The target was an ASCH domain-containing protein from Candidatus Kentron sp. LFY, or possibly a single domain of it. The site lay across several strands and a neighboring helix, where exposed hydrophobic side chains sat among many arginines. Facing it was an 86-residue minibinder with three helices.

Here is the target sequence: MRRISCHKTIDQVEIGTKTVTRRNGWKHARPGDLLLIVDKIRTRERVRGLAIVRVVKVTREPLLAITDEEVAREGFAGKSTEWFITMFTRDFVCTRDDMVTRVEWRYLWRSGKRKYEAKRVARRIGQFFEASTLQSMA

And here is the starting binder: QNFDMTPAEAREVLQYLAQMAGLLPHDGGEDDDEPAAPEEDPGYQAMVLDMLIEMLESALEEVTNPAMKAYFERRLEIYKARRAAQ

Co-folded model of the target and the binder:
């Protein structure tokens, strides 16, 4: 089962404005995957679950191909592409020419709407069970 | 507000969280820049159990079918017992 950390974009994950992430690895990510987004990994401190998402698109592209629109979708609205590339190459110890995995997702559950989204999940589960029960009674 | 989850997806979310909490087998997966090491972090299991418990408690507020209510109550009892052991 997969989890992914979004240490620098916690707020943007919690409210759902971050819809893409670039990673140096993750070459086996596929559309349809479920991911648990967390605030941090490899720590003894308490980890926060931020969101549950479904991957809708996975592509490979050069890091330097990122656009201003994509920087905003990464959760860094107002930052330049050069800022993002500098931050990324520093954090992942790579170059601007390196191929990166671009993962795009849709939100299933978000901590910024925790109670509201929990109720929506409960209704959908209830609908599933009611449909299954009616079928078995036939 | 793009909350477009189907009833089947809701079941998948609960199974996924149960797997992450160590209640069901899972195949593991790649983590961002993480070395290949076992994921037996009790803090993760506790966090995921808290998410499951919250979802099921909210479900009990909405459900009216007695069979579904009994199912949610059984799952909630299991998850709360496991959480208390953390």
């Amino acid at each position: 089962m997969r989890r992914i950390s979004c240490h620098k974009t916690i707020d943007q994950v919690e409210i759902g404005t971050k819809t893409v992430t670039r990673r140096n690895g993750w070459k086996h990510a596929r559309p349809g995957d479920l991911l648990l987004i967390v605030d941090k990994i490899r720590t003894r401190e308490r980890v926060r679950g931020l969101a549950i998402v479904r991957v809708v698109k996975v592509t490979r592209e050069p890091l330097l191909a990122i656009t201003d629109e994509e920087v905003a979708r990464e959760g860094f609205a107002g930052k330049s592409t050069e800022w993002f590339i500098t931050m990324f190459t520093r954090d992942f110890v790579c170059t601007r020419d390196d191929m990166v995995t671009r993962v795009e997702w849709r939100y299933l559950w978000r901590s910024g709407k925790r109670k509201y989204e929990a109720k929506r999940v409960a209704r959908r589960i209830g609908q599933f069970f009611e449909a299954s029960t009616l079928q078995s009674m036939a | 507000q793009n909350f477009d989850m189907t009833p089947a997806e809701a079941r998948e979310v609960l199974q996924y969280l149960a797997q992450m909490a160590g209640l069901l087998p899972h195949d593991g997966g790649e983590d961002d820049d993480e070395p290949a090491a076992p994921e037996e972090d009790p803090g993760y299991q506790a966090m995921v159990l808290d998410m499951l418990i919250e979802m099921l408690e909210s479900a009990l507020e909405e459900v009216t079918n007695p069979a579904m209510k009994a199912y949610f109550e059984r799952r909630l009892e299991i998850y709360k017992a496991r959480r208390a052991a953390q």

Every structure and every verdict on binding here came from computation, and none from measurement. Each mutant was made from the best design up to that point, which we will call the parent, and was compared with it.

We began in the binder's first helix with Gln19Ile, which was predicted to bind about as well as the parent. Glutamine had rested against the target's Met1, whereas isoleucine found no lasting partner. Nearby, the binder's Tyr16 lost its hydrogen bonds to the backbone of target Arg2 and Leu36, apparently at little net cost. We kept the parent.

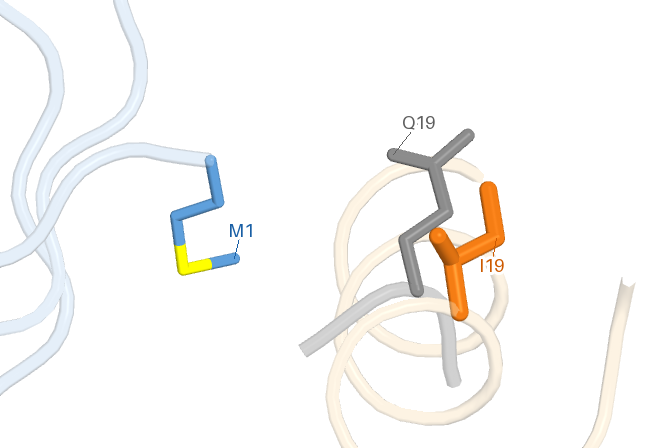
Gln19Ile beside target Met1, with the old side chain in gray, the new one in orange and target residues in blue. Dashes in these pictures mark polar contacts in a single prediction; the text counts only contacts that most of the models share.

Asp31Glu, in the long loop after that helix, brought no predicted change. Aspartate had made no steady contact, and the longer glutamate only grazed the target's Arg2. The charges were complementary, but no salt bridge formed, and the mutation was dropped.

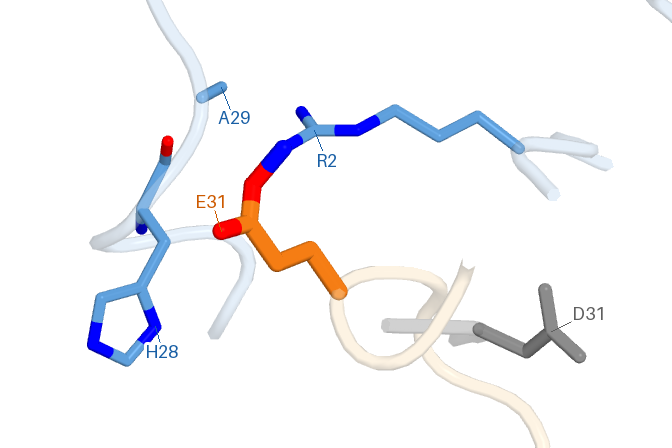
Asp31Glu near target Arg2, His28 and Ala29, with the old binder laid onto the new pose.

Back in the first helix, Leu14Met left the model's verdict much the same. Leucine had nestled against the target's Ile125, which the more flexible methionine merely brushed. New contacts elsewhere, including a salt bridge from binder Asp50 to target Arg46, may have compensated. Leucine stayed.

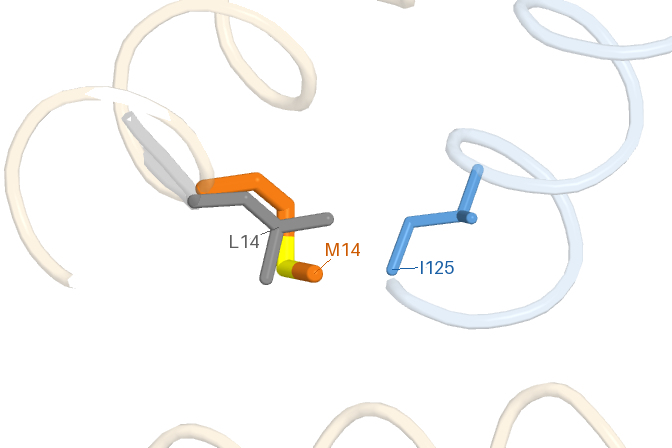
Leu14Met next to target Ile125.

The loop mutant Asp32Met was about as likely to bind as the parent, by the model. Aspartate had leaned on the target's Trp26, and methionine, though hydrophobic, settled on nothing. That loop contact seemed dispensable, and the parent stood.

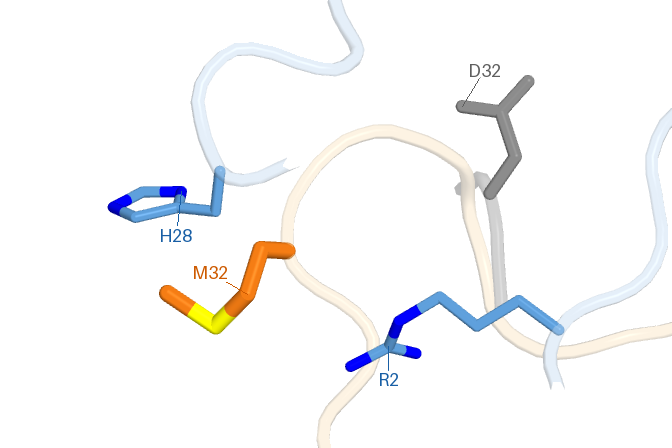
Asp32Met near target Arg2 and His28, with the old binder laid onto the new pose.

Glu9Tyr, in the first helix, was predicted to bind worse. Glutamate had formed salt bridges with Arg54 and Arg106 on the target's strands; with tyrosine, the model could not place the binder with confidence. We cannot read contacts from such a pose, but replacing a negative charge between arginines with a bulky neutral ring is a plausible cause. Glutamate was retained.

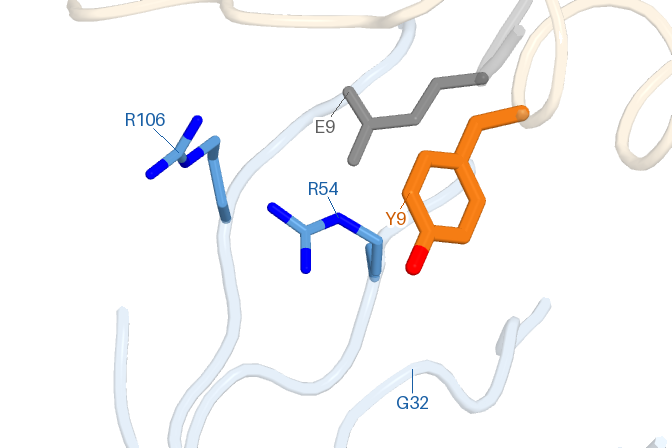
Glu9Tyr with target Gly32, Arg54 and Arg106.

Further along that helix, Met20Gln gave a large predicted gain. Methionine had lain against the target's Met1 and Arg3, yet glutamine held no steady contact at all. Elsewhere, binder Phe3 came to rest on target Arg106, and binder Tyr16 let go of target Met1. These contacts do not explain so large an effect, though a polar side chain may be more comfortable at this arginine-rich edge. This mutant became the parent.

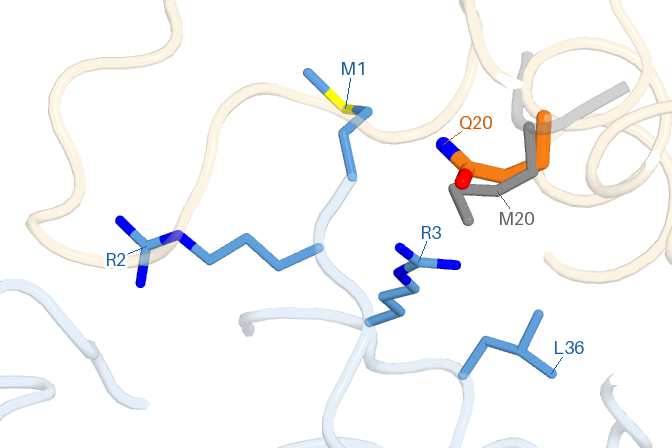
Met20Gln with target Met1, Arg2, Arg3 and Leu36.

With Met5Gly, in the binder's N-terminal loop, came a large predicted loss. Methionine had fitted among the target's Leu108, Arg120 and Val121, while its backbone hydrogen-bonded to Arg124. Glycine kept just a faint touch on Leu108. The pose shifted, and binder Asp4 lost its salt bridge to target Arg124. Removing the side chain probably both emptied a hydrophobic niche and loosened the loop, so we held on to methionine.

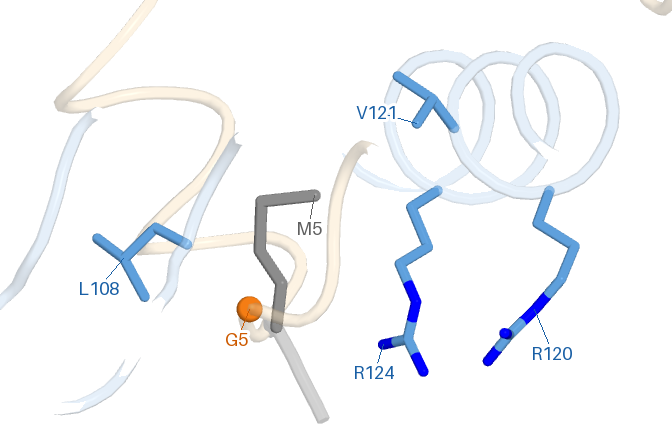
Met5Gly among target Leu108, Arg120, Val121 and Arg124.

Pro7Leu, near the start of the first helix, was predicted to bind far worse. Proline had sat against Arg124, Gln127 and Phe128 of the target helix, and leucine held none of them. The binder moved, losing contacts made by its Phe3, Asp4 and Met5. Proline's compact, rigid ring suits a helix's first turn and may have positioned that whole segment. It remained in place.

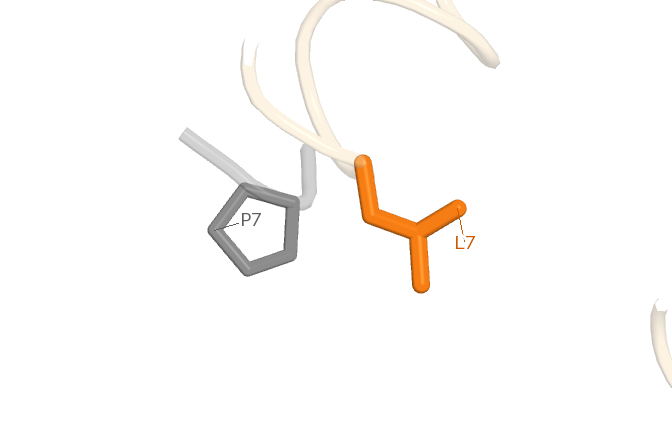
Pro7Leu, with the old binder laid onto the new pose and no target residue close enough to draw.

In the second helix, Ser58Phe made the binder more likely to bind, by the model. Serine had reached only the target's Ala118, while phenylalanine spread across Arg114, Lys115 and Ala118. Arginine and lysine have long hydrocarbon stems, and alanine leaves room beside them, so the ring probably covered surface that serine had left open. Binder Ala10 and Leu14 also gained contact with target Val121. We carried Phe58 forward alongside Gln20.

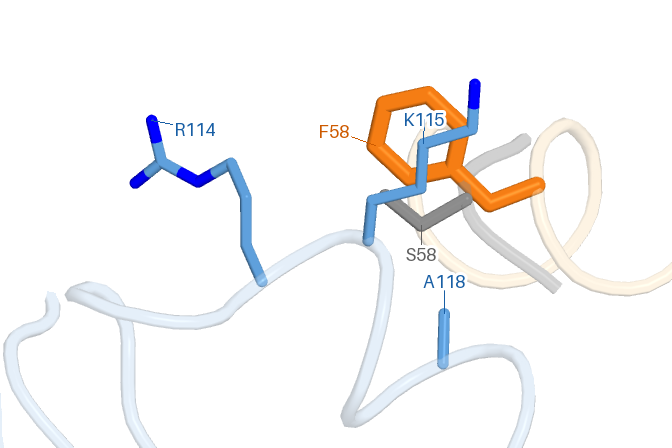
Ser58Phe against target Arg114, Lys115 and Ala118.

On this new parent, Met5Leu was neutral in the prediction. Leucine kept methionine's contacts with target Leu108, Arg120 and Val121, preserved the backbone hydrogen bond to Arg124, and also lay against that arginine. Set beside the glycine result, this suggested that the niche needed hydrophobic bulk rather than methionine in particular. The parent was unchanged.

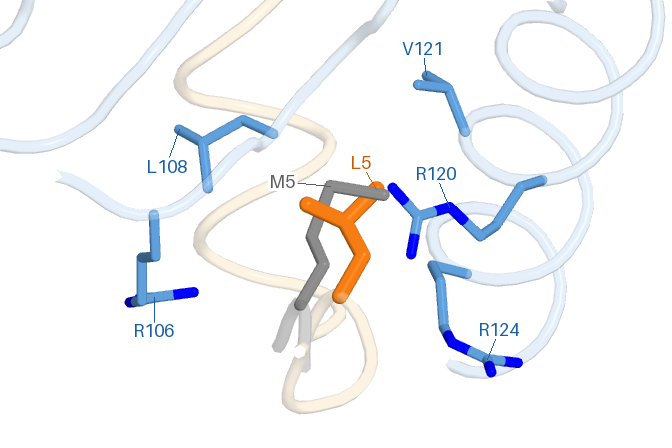
Met5Leu with target Arg106, Leu108, Arg120, Val121 and Arg124.

Tyr16Phe, in the first helix, produced a predicted gain. Tyrosine had touched the target's Met1, Leu34, Leu35, Leu36 and Ile52, and hydrogen-bonded to the backbone of Arg2 and Leu36. Phenylalanine gave up Met1 and the hydrogen bonds but kept the leucines and isoleucine, while binder Gln20 picked up target Arg2. Burying a hydroxyl means stripping away its water, and perhaps those bonds had not repaid that cost on such a hydrophobic patch. Phe16 joined the parent.

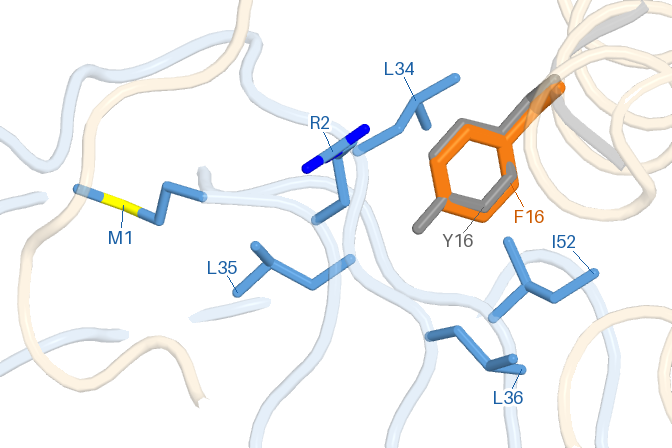
Tyr16Phe with target Met1, Arg2, Leu34, Leu35, Leu36 and Ile52.

For Leu24Ala, in the long loop, the model predicted much worse binding. Neither leucine nor alanine had a steady target contact. Elsewhere, binder Asp4 traded its salt bridge with target Arg124 for a backbone hydrogen bond to Arg106, and binder Glu62 moved from target Arg123 to a salt bridge with Lys119. None of this clearly accounts for the loss. Leucine may have supported the binder's own fold, and we kept it.

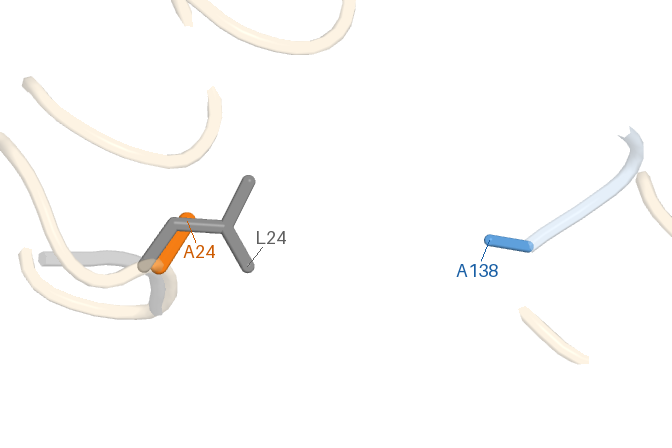
Leu24Ala with target Ala138.

Arg11Leu, in the first helix, was predicted to bind neither better nor worse. Arginine had lain along the target's Phe128, and leucine only skimmed that ring and Ile125. Removing a positive charge near a basic target might seem helpful, but here it came with looser contact. The mutation was not adopted.

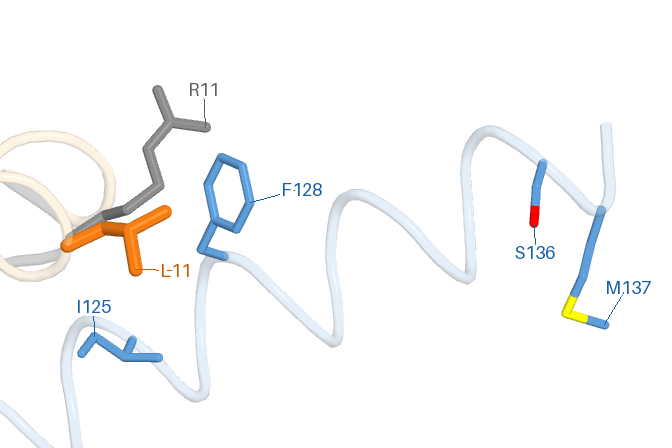
Arg11Leu near target Ile125, Phe128, Ser136 and Met137.

Asp31Glu was then tried on the current parent, and predicted binding stayed level. Neither acid engaged the target steadily, so this loop position appeared to contribute little directly. Aspartate stayed.

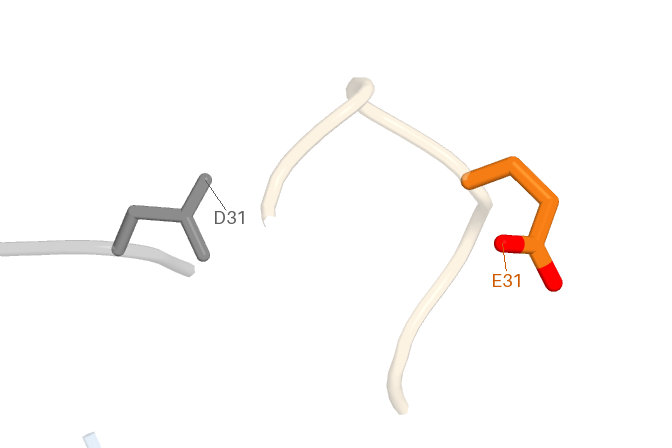
Asp31Glu, with the old binder laid onto the new pose and no target residue within drawing range.

Met5Leu also returned, with no appreciable predicted gain or loss. Leucine again filled the niche by target Leu108, Arg120 and Val121 and kept the backbone bond to Arg124, although binder Asp4 lost its salt bridge to that arginine. That bridge alone was therefore unlikely to explain the earlier losses. We stayed with methionine.

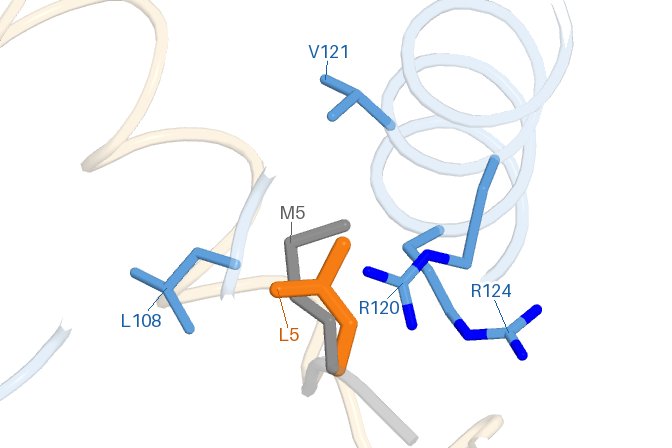
Met5Leu among target Leu108, Arg120, Val121 and Arg124.

Asn65His, in the loop between the second and third helices, left the binder about as likely to bind, by the model. Asparagine had just reached the target's Phe129, and histidine added only glancing contact with Glu130 and Thr133. Such light touches probably buried too little surface to matter, and the parent was kept.

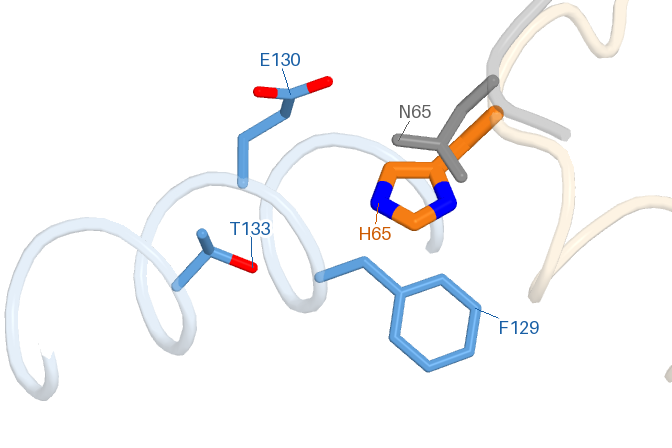
Asn65His near target Phe129, Glu130 and Thr133.

The best design overall thus carried Met20Gln, Ser58Phe and Tyr16Phe. It was predicted to bind far better than the starting binder, with a confidently modelled interface.

Here is its sequence: QNFDMTPAEAREVLQFLAQQAGLLPHDGGEDDDEPAAPEEDPGYQAMVLDMLIEMLEFALEEVTNPAMKAYFERRLEIYKARRAAQ

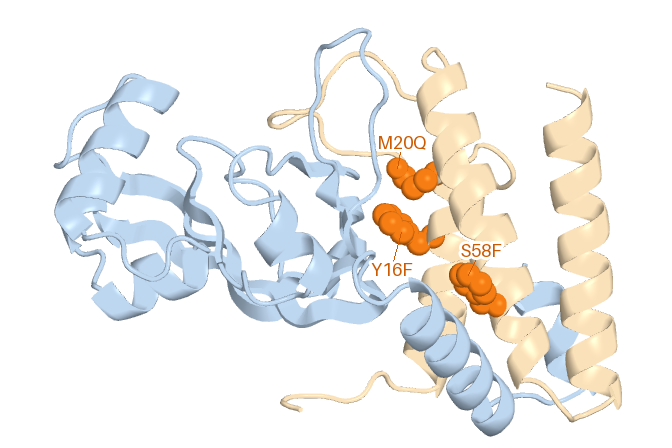
The final complex, with the target in pale blue, the binder in pale orange and the side chains that differ from the start as orange spheres.

So what did this target want from a binder? The predictions favored hydrophobic coverage of both its strands and its helix. At binder position 16, that meant phenylalanine over tyrosine, against target Leu34, Leu35, Leu36 and Ile52. At position 58, it meant an aromatic ring across target Arg114, Lys115 and Ala118. Position 5 needed methionine or leucine between target Leu108 and Val121, with Pro7 against the target helix. The binder's Met51, Met55, Met68 and Phe72 extended the hydrophobic face, though they were never varied.

Around that core, the predictions favored glutamate at binder position 9, paired with target Arg54 and Arg106, and glutamine over methionine at position 20. They argued against removing that negative charge, stripping the side chain from position 5, swapping Pro7 for leucine, or shrinking Leu24, even though it made no steady contact with the target. The substitutions tried at binder positions 11, 14, 19, 31, 32 and 65, which touched the target lightly or not at all, offered no predicted benefit.